Scientist: This site on a DUF2087 domain-containing protein mixes greasy helical side chains with charged groups and exposed loop backbone. How does a nanobody cover the former while satisfying the latter?

The target is: MTFMENVENLKTIVNSDGIIIRWPKKKEEKRAVLEYLITKFEKGCKYSELEVNLIIKKWHSFGDHSLLRRELYDAFLMDRSPDCSEYWVHETE

The starting nanobody is: QVQLQESGGGLVQAGGSLRLSCAASGNTSSLGFMGWYRQAPGKEREFVAAITRRGMTVYADSVKGRFTISRDNAKNTVYLQMNSLKPEDTAVYYCASGGSKYWGQGTQVTVSS

Predicted structure:
Amino acid sequence: MTFMENVENLKTIVNSDGIIIRWPKKKEEKRAVLEYLITKFEKGCKYSELEVNLIIKKWHSFGDHSLLRRELYDAFLMDRSPDCSEYWVHETE
Amino acid sequence: QVQLQESGGGLVQAGGSLRLSCAASGNTSSLGFMGWYRQAPGKEREFVAAITRRGMTVYADSVKGRFTISRDNAKNTVYLQMNSLKPEDTAVYYCASGGSKYWGQGTQVTVSS
Repeated sequence: MTFMENVENLKTIVNSDGIIIRWPKKKEEKRAVLEYLITKFEKGCKYSELEVNLIIKKWHSFGDHSLLRRELYDAFLMDRSPDCSEYWVHETE
Repeated sequence: QVQLQESGGGLVQAGGSLRLSCAASGNTSSLGFMGWYRQAPGKEREFVAAITRRGMTVYADSVKGRFTISRDNAKNTVYLQMNSLKPEDTAVYYCASGGSKYWGQGTQVTVSS
């Protein structure tokens, strides 16, 4: 999917206030949403699950922070401790 | 370890303002959020506001538009400006670090009618 197609598709998924308003069906669109969402987290920082949920709740409107948190982990954008007490932005390499 | 010290609490009339400060010291480099919780007598501790190192803010609905959180990274200090205070804002306010691992001792805010 080209950059222009991704921008156009994101306009129907992320509104003018930067809020994710729906969870898309297409794999490439899901990835784009997650890549956008992870930018709201700072590298080198630790978050509790509550704090991850607070950030996700700020940036989406369809009421499913648990889905988005799991998807960030499954996409290798966010890591977590085995007991899920800490989360952080995945560091490549 | 991280140590958190709140200041700025007190007694204020409804409609008034207070500014709380939370100074962090120790190994603060990995803190994702710094922020404020509050607990009124007989109630559960509730989230108030938080801010990331880069300045992204999150507020509880009950304080949006009245409270402003800010951060001075050079001083490792977070501020909570509380305007238009209501008796319902009466609580002990706690500073908390990212990960909710470190907590301050709390500062009392009392809003009289």

Colleague: All structures and binding effects here are computed and would need experiments to confirm. Numbering is sequential along each chain, not by antibody convention. Every change is to the binder, made on the running best, initially the starting design.

Scientist: Binder F33 in CDR1 packs against target E51 and I55, and T52 in CDR2 hydrogen-bonds to target E42. Tell me if F33Y+T52F compromises binding.

Colleague: Yes, predicted binding is severely compromised. The mutant has no reliable pose, so contacts cannot tell us which change is responsible.

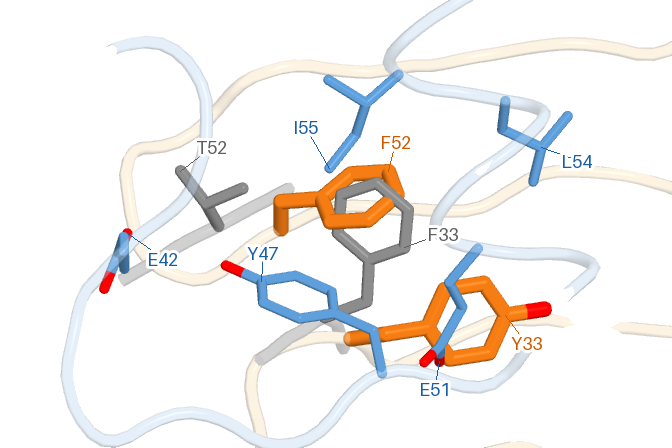
F33Y+T52F near target E42, E51 and I55, with old side chains gray, new ones orange and target residues blue. These views use one predicted model apiece and draw its polar contacts as dashes; only those that persist from model to model count as bonds in the text.

Scientist: Binder R53 in CDR2 hydrogen-bonds through its backbone to target E42. In what direction, if any, would R53L move binding?

Colleague: Downward, in the prediction. The backbone bond survives, but leucine removes a positive charge near that glutamate, which may explain the loss.

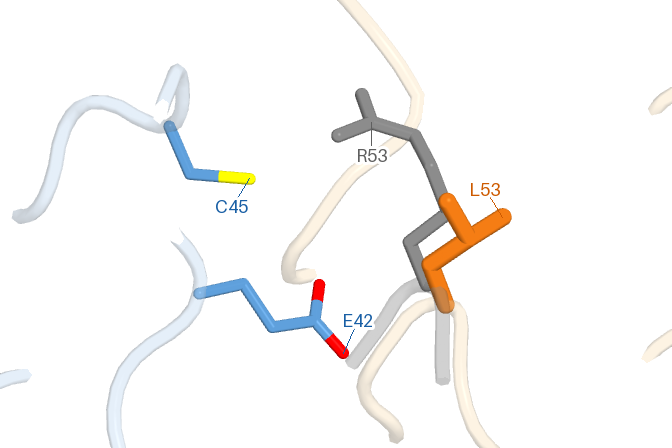
R53L with target E42 and C45.

Scientist: Binder G32 in CDR1 grazes target C45 and K46, while T52 bonds to target E42. What verdict would you give G32L+T52Y?

Colleague: Very unfavourable; predicted binding falls steeply. No dependable pose emerges. Both changes add bulk, so crowding is plausible, but their effects cannot be separated.

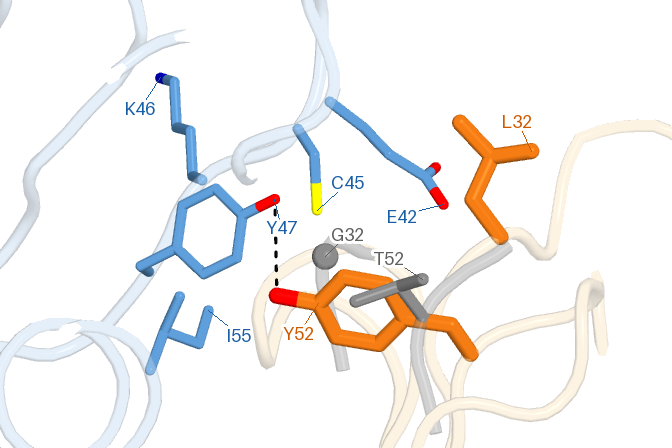
G32L+T52Y with target E42, C45, K46, Y47 and I55.

Scientist: The backbone of binder T57 in CDR2 bonds to target K58. Were the binder to carry T57Q, how would it fare?

Colleague: Likely on par with the running best, so it is not kept. Binder S100 loses its backbone bond to target E51, but the K58 bond persists, presumably because it needs no particular side chain.

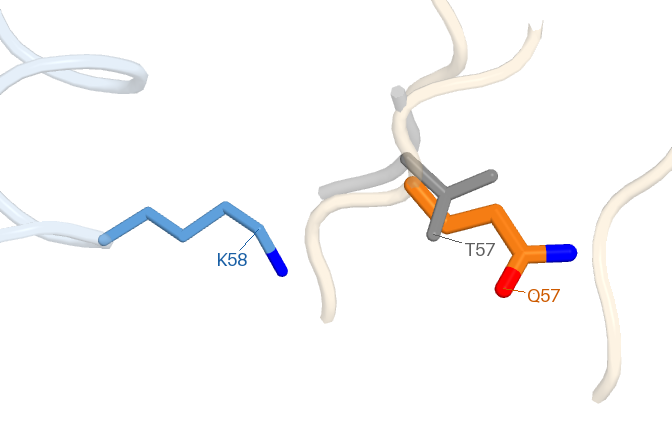
T57Q with target K58.

Scientist: Would you expect T52F alone, replacing the threonine bonded to target E42, to help the binder engage?

Colleague: No, it should hinder engagement greatly. The ring packs against target E42, Y47 and I55 but cannot make the hydrogen bond. Binder F33 also loses target I55, and binder V58 loses target L54, suggesting that the bulk disturbs neighbouring packing.

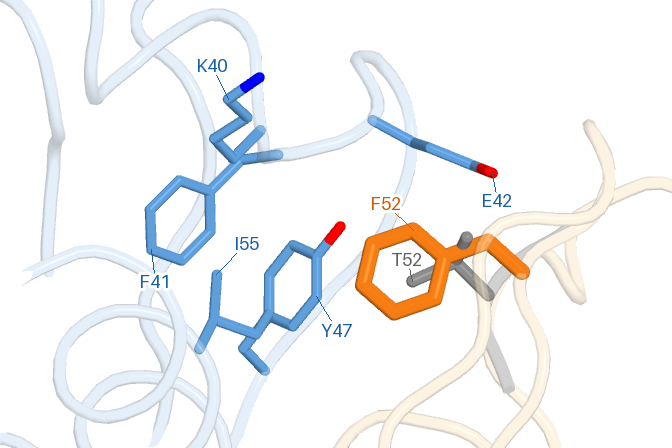
T52F with target K40, F41, E42, Y47 and I55.

Scientist: In CDR2, binder V58 rests on target L54, and Y59 has no consistent contact. Tell me if V58I+Y59F compromises binding.

Colleague: It doesn't; it strengthens predicted binding and becomes the running best. Binder I58 reaches both L54 and I55 on the target helix, while F59 still lacks a lasting contact. Fuller hydrophobic packing is a plausible reason, though neither change is tested alone.

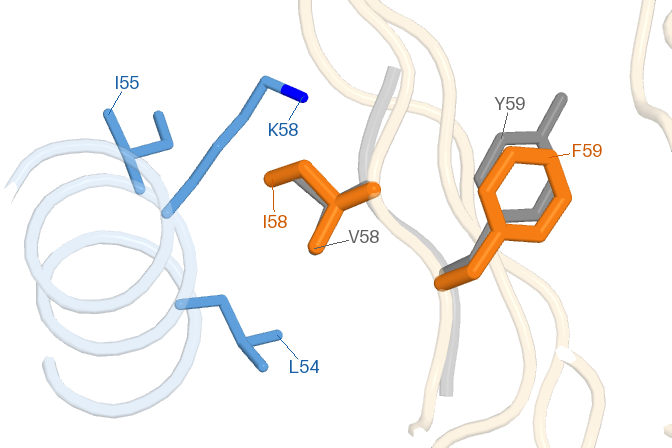
V58I+Y59F with target L54, I55 and K58.

Scientist: Binder G32 now brushes target E42 and C45, and G99 in CDR3 makes a backbone bond to target E51. Which way, if any, would G32R+G99S move binding?

Colleague: Sharply downward, as modelled. Binder R32 packs against target C45, and S99 touches target S48 while keeping the E51 bond. These contacts don't explain the drop. Replacing either glycine might strain or crowd its loop.

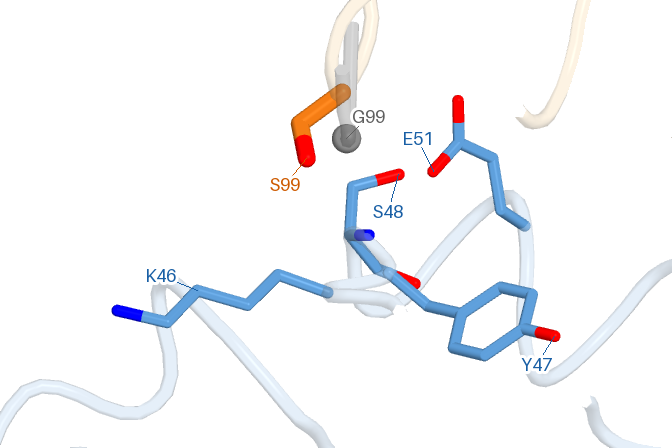
G99S with target K46, Y47, S48 and E51.

Scientist: In the running best, binder F33 lies against target Y47, E51, L54 and I55. What is your verdict on F33Y alone?

Colleague: Strongly unfavourable; computed binding goes far down. Tyrosine retains only the E51 contact. Its hydroxyl probably fits poorly in this largely hydrophobic patch, where burial would cost it bonds to water.

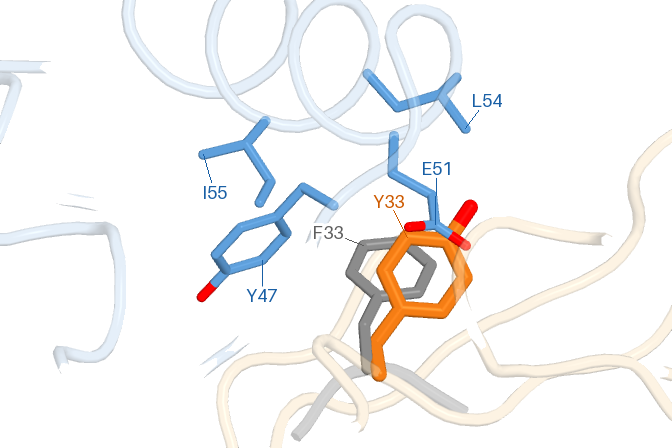
F33Y with target Y47, E51, L54 and I55.

Scientist: Binder T52 still bonds to target E42. Were the running best, with its I58 and F59, to carry T52F, how would it fare?

Colleague: Likely much worse. The ring again meets target E42, Y47 and I55 without the hydrogen bond, and binder F33 loses target L54 and I55. Binder G99 trades its bond to target E51 for one to the backbone of target K46. The ring seems to unsettle its surroundings here too.

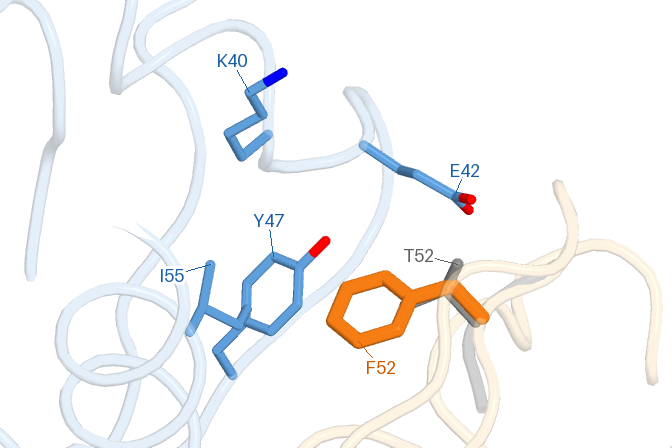
T52F with target K40, E42, Y47 and I55.

Scientist: Would you expect T52Y, putting a phenol where threonine bonds to target E42, to help engagement?

Colleague: No, it should be a major hindrance. Tyrosine bonds to the backbone of target K40 and packs against E42 and I55. However, binder F33 and I58 lose target L54, and binder M56 loses target I55. The new bond apparently cannot repay the disrupted packing.

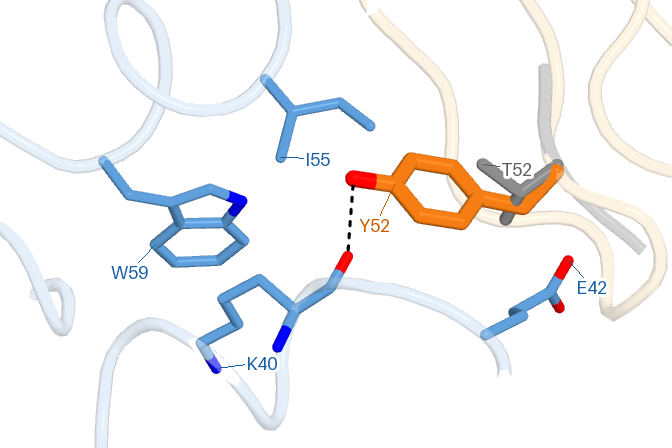
T52Y with target K40, E42, I55 and W59.

Scientist: Binder M56 in CDR2 nestles against target I55, K58 and W59, and T57's backbone bonds to that lysine. Tell me if M56Y+T57S compromises binding.

Colleague: Yes, badly, according to the prediction, and the pose is uncertain. A rigid ring may fit less well than flexible methionine. The earlier tolerance of T57Q points toward M56Y, but doesn't isolate it.

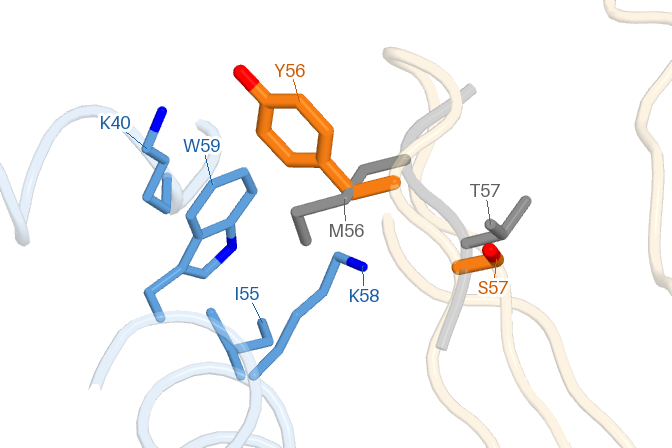
M56Y+T57S with target K40, I55, K58 and W59.

Scientist: Binder G32 only skims target E42 and C45. In what direction, if any, would G32A move binding?

Colleague: No direction; predicted binding stays about put, and glycine remains. Alanine packs against target C45, so there seems to be room for a methyl group, with little to gain.

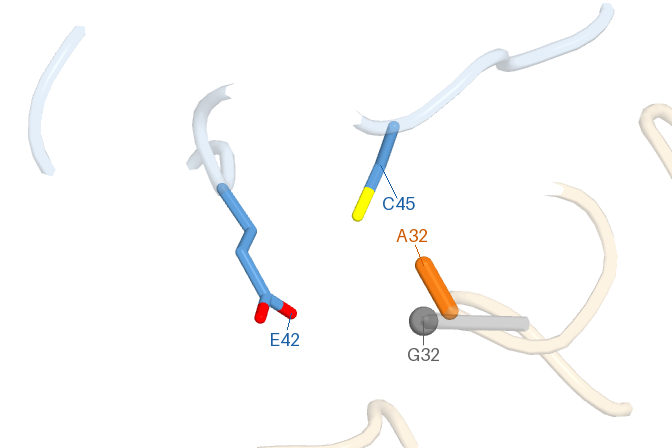
G32A with target E42 and C45.

Scientist: Binder S100 in CDR3 makes no consistent target contact in the running best. What verdict would you give S100Q?

Colleague: Favourable; predicted binding goes up, and this becomes the running best. Glutamine packs against target S48 and hydrogen-bonds to it, probably because its amide reaches farther than serine's hydroxyl. Meanwhile binder G99 swaps its bond to target E51 for one to the backbone of target K46, and binder F33 loses target L54.

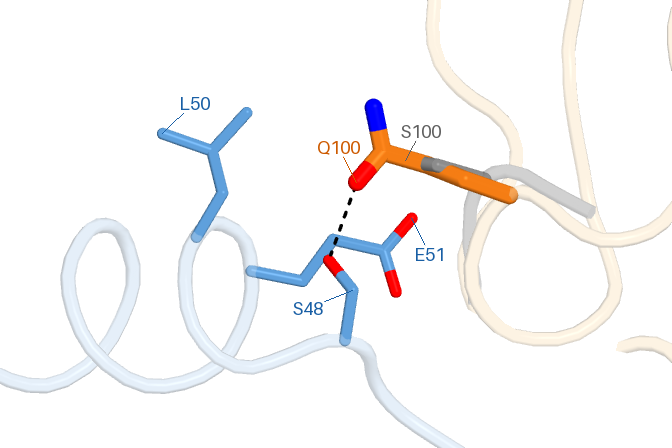
S100Q with target S48, L50 and E51.

Scientist: Binder S30 in CDR1 lightly touches target G44 and C45. Were the binder to carry S30Y, how would it fare?

Colleague: Likely better than the running best, which it replaces. Tyrosine packs against target K46 and E86 and hydrogen-bonds to E86. Binder S29 gains bonds to the backbone of target G44 and K46, and binder G99 regains target E51. The ring may anchor CDR1 while its hydroxyl finds a polar partner.

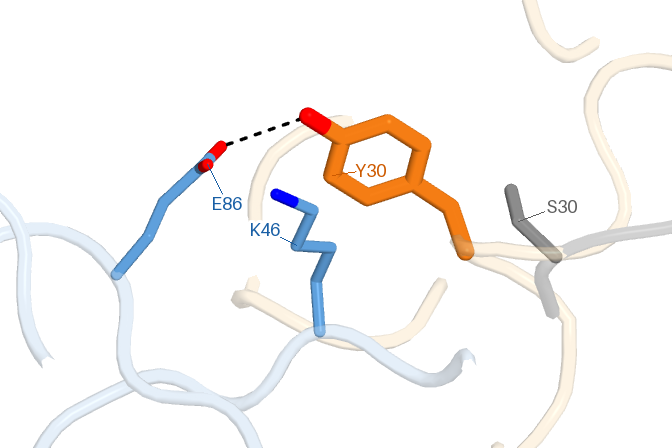
S30Y with target K46 and E86, the old binder overlaid on the new pose.

Scientist: Would you expect T52R, placing a positive charge where threonine bonds to target E42, to help engagement?

Colleague: No, it should hinder it severely. Yet arginine packs against target E42, forms a salt bridge with it, and bonds to the backbone of target T39 and K40. Binder I58 also gains target K58, and binder Q100 gains target E51. Those contacts don't explain the loss. Since phenylalanine and tyrosine also fare poorly, limited space is the likeliest common cause.

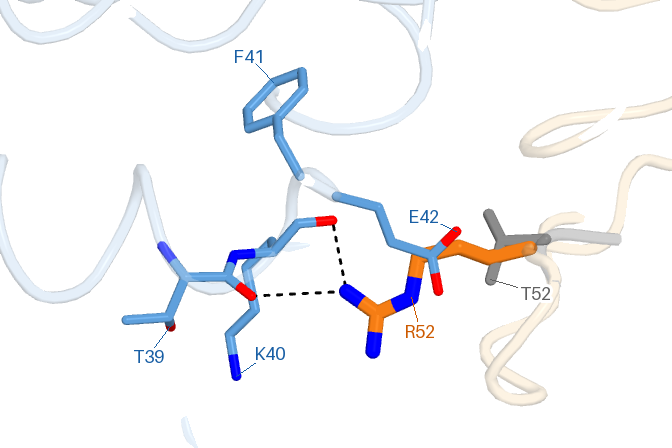
T52R with target T39, K40, F41 and E42.

Scientist: Binder G98 in CDR3 makes only glancing contact with target K46 and E51. Tell me if G98H compromises binding.

Colleague: Yes, predicted binding is compromised. Histidine packs against target K46, Y47, S48 and E86, bonds to the backbone of K46 and S85, and uses its own backbone to bond to E51. Binder F33 regains target L54, and G99 bonds to target S48. But hydrogen bonds vanish from binder S29 to target G44, from G99 to target K46, and from Q100 to target S48. Histidine may displace interactions worth more than its own.

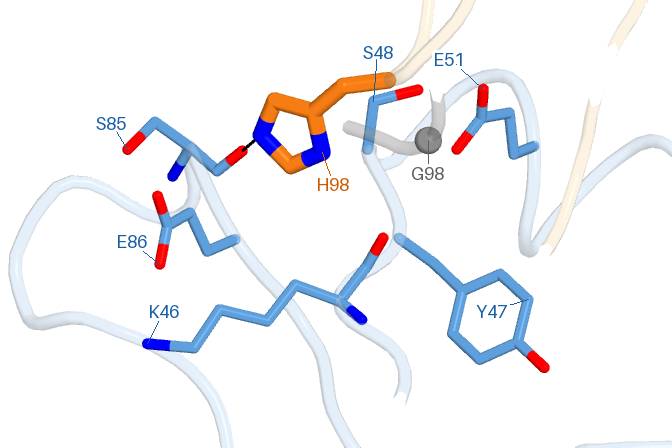
G98H with target K46, Y47, S48, E51, S85 and E86.

Scientist: Which design comes out best overall?

Colleague: The one carrying S30Y+V58I+Y59F+S100Q, predicted to bind far better than the start, with a confidently modelled interface.

Its sequence is: QVQLQESGGGLVQAGGSLRLSCAASGNTSYLGFMGWYRQAPGKEREFVAAITRRGMTIFADSVKGRFTISRDNAKNTVYLQMNSLKPEDTAVYYCASGGQKYWGQGTQVTVSS

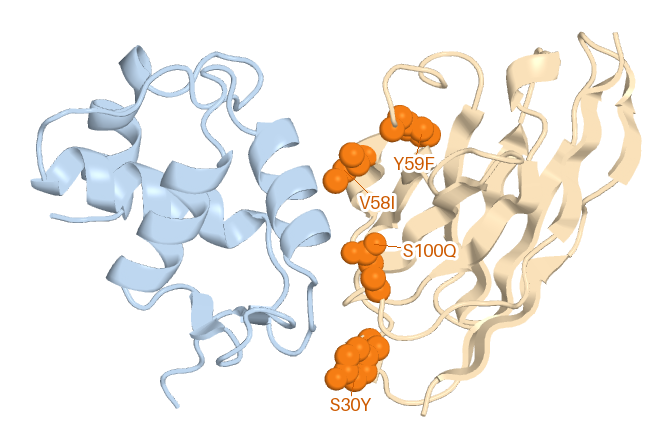
The final complex, with the target pale blue, the binder pale orange and side chains that differ from the start as orange spheres.

Scientist: So what does this target want from a binder?

Colleague: The predictions favor hydrophobic cover for target Y47, L54, I55 and W59, supplied by binder F33, framework F47, M56 and I58. Target E42 suits small, hydrogen-bonding T52, with R53 and R54 alongside and R53 forming a salt bridge. Binder S29, T57 and G99 contribute backbone bonds. Longer side chains with polar tips suit binder positions 30 and 100: tyrosine reaches target E86, which also pairs with binder K101, and glutamine reaches target S48.

They disfavor bulk at binder position 52, a ring hydroxyl at 33, leucine in place of R53, and histidine at 98. With less certainty, they favor keeping 32 small, methionine at 56 and glycine at 99. New contacts seem most useful where a side chain has room to make them.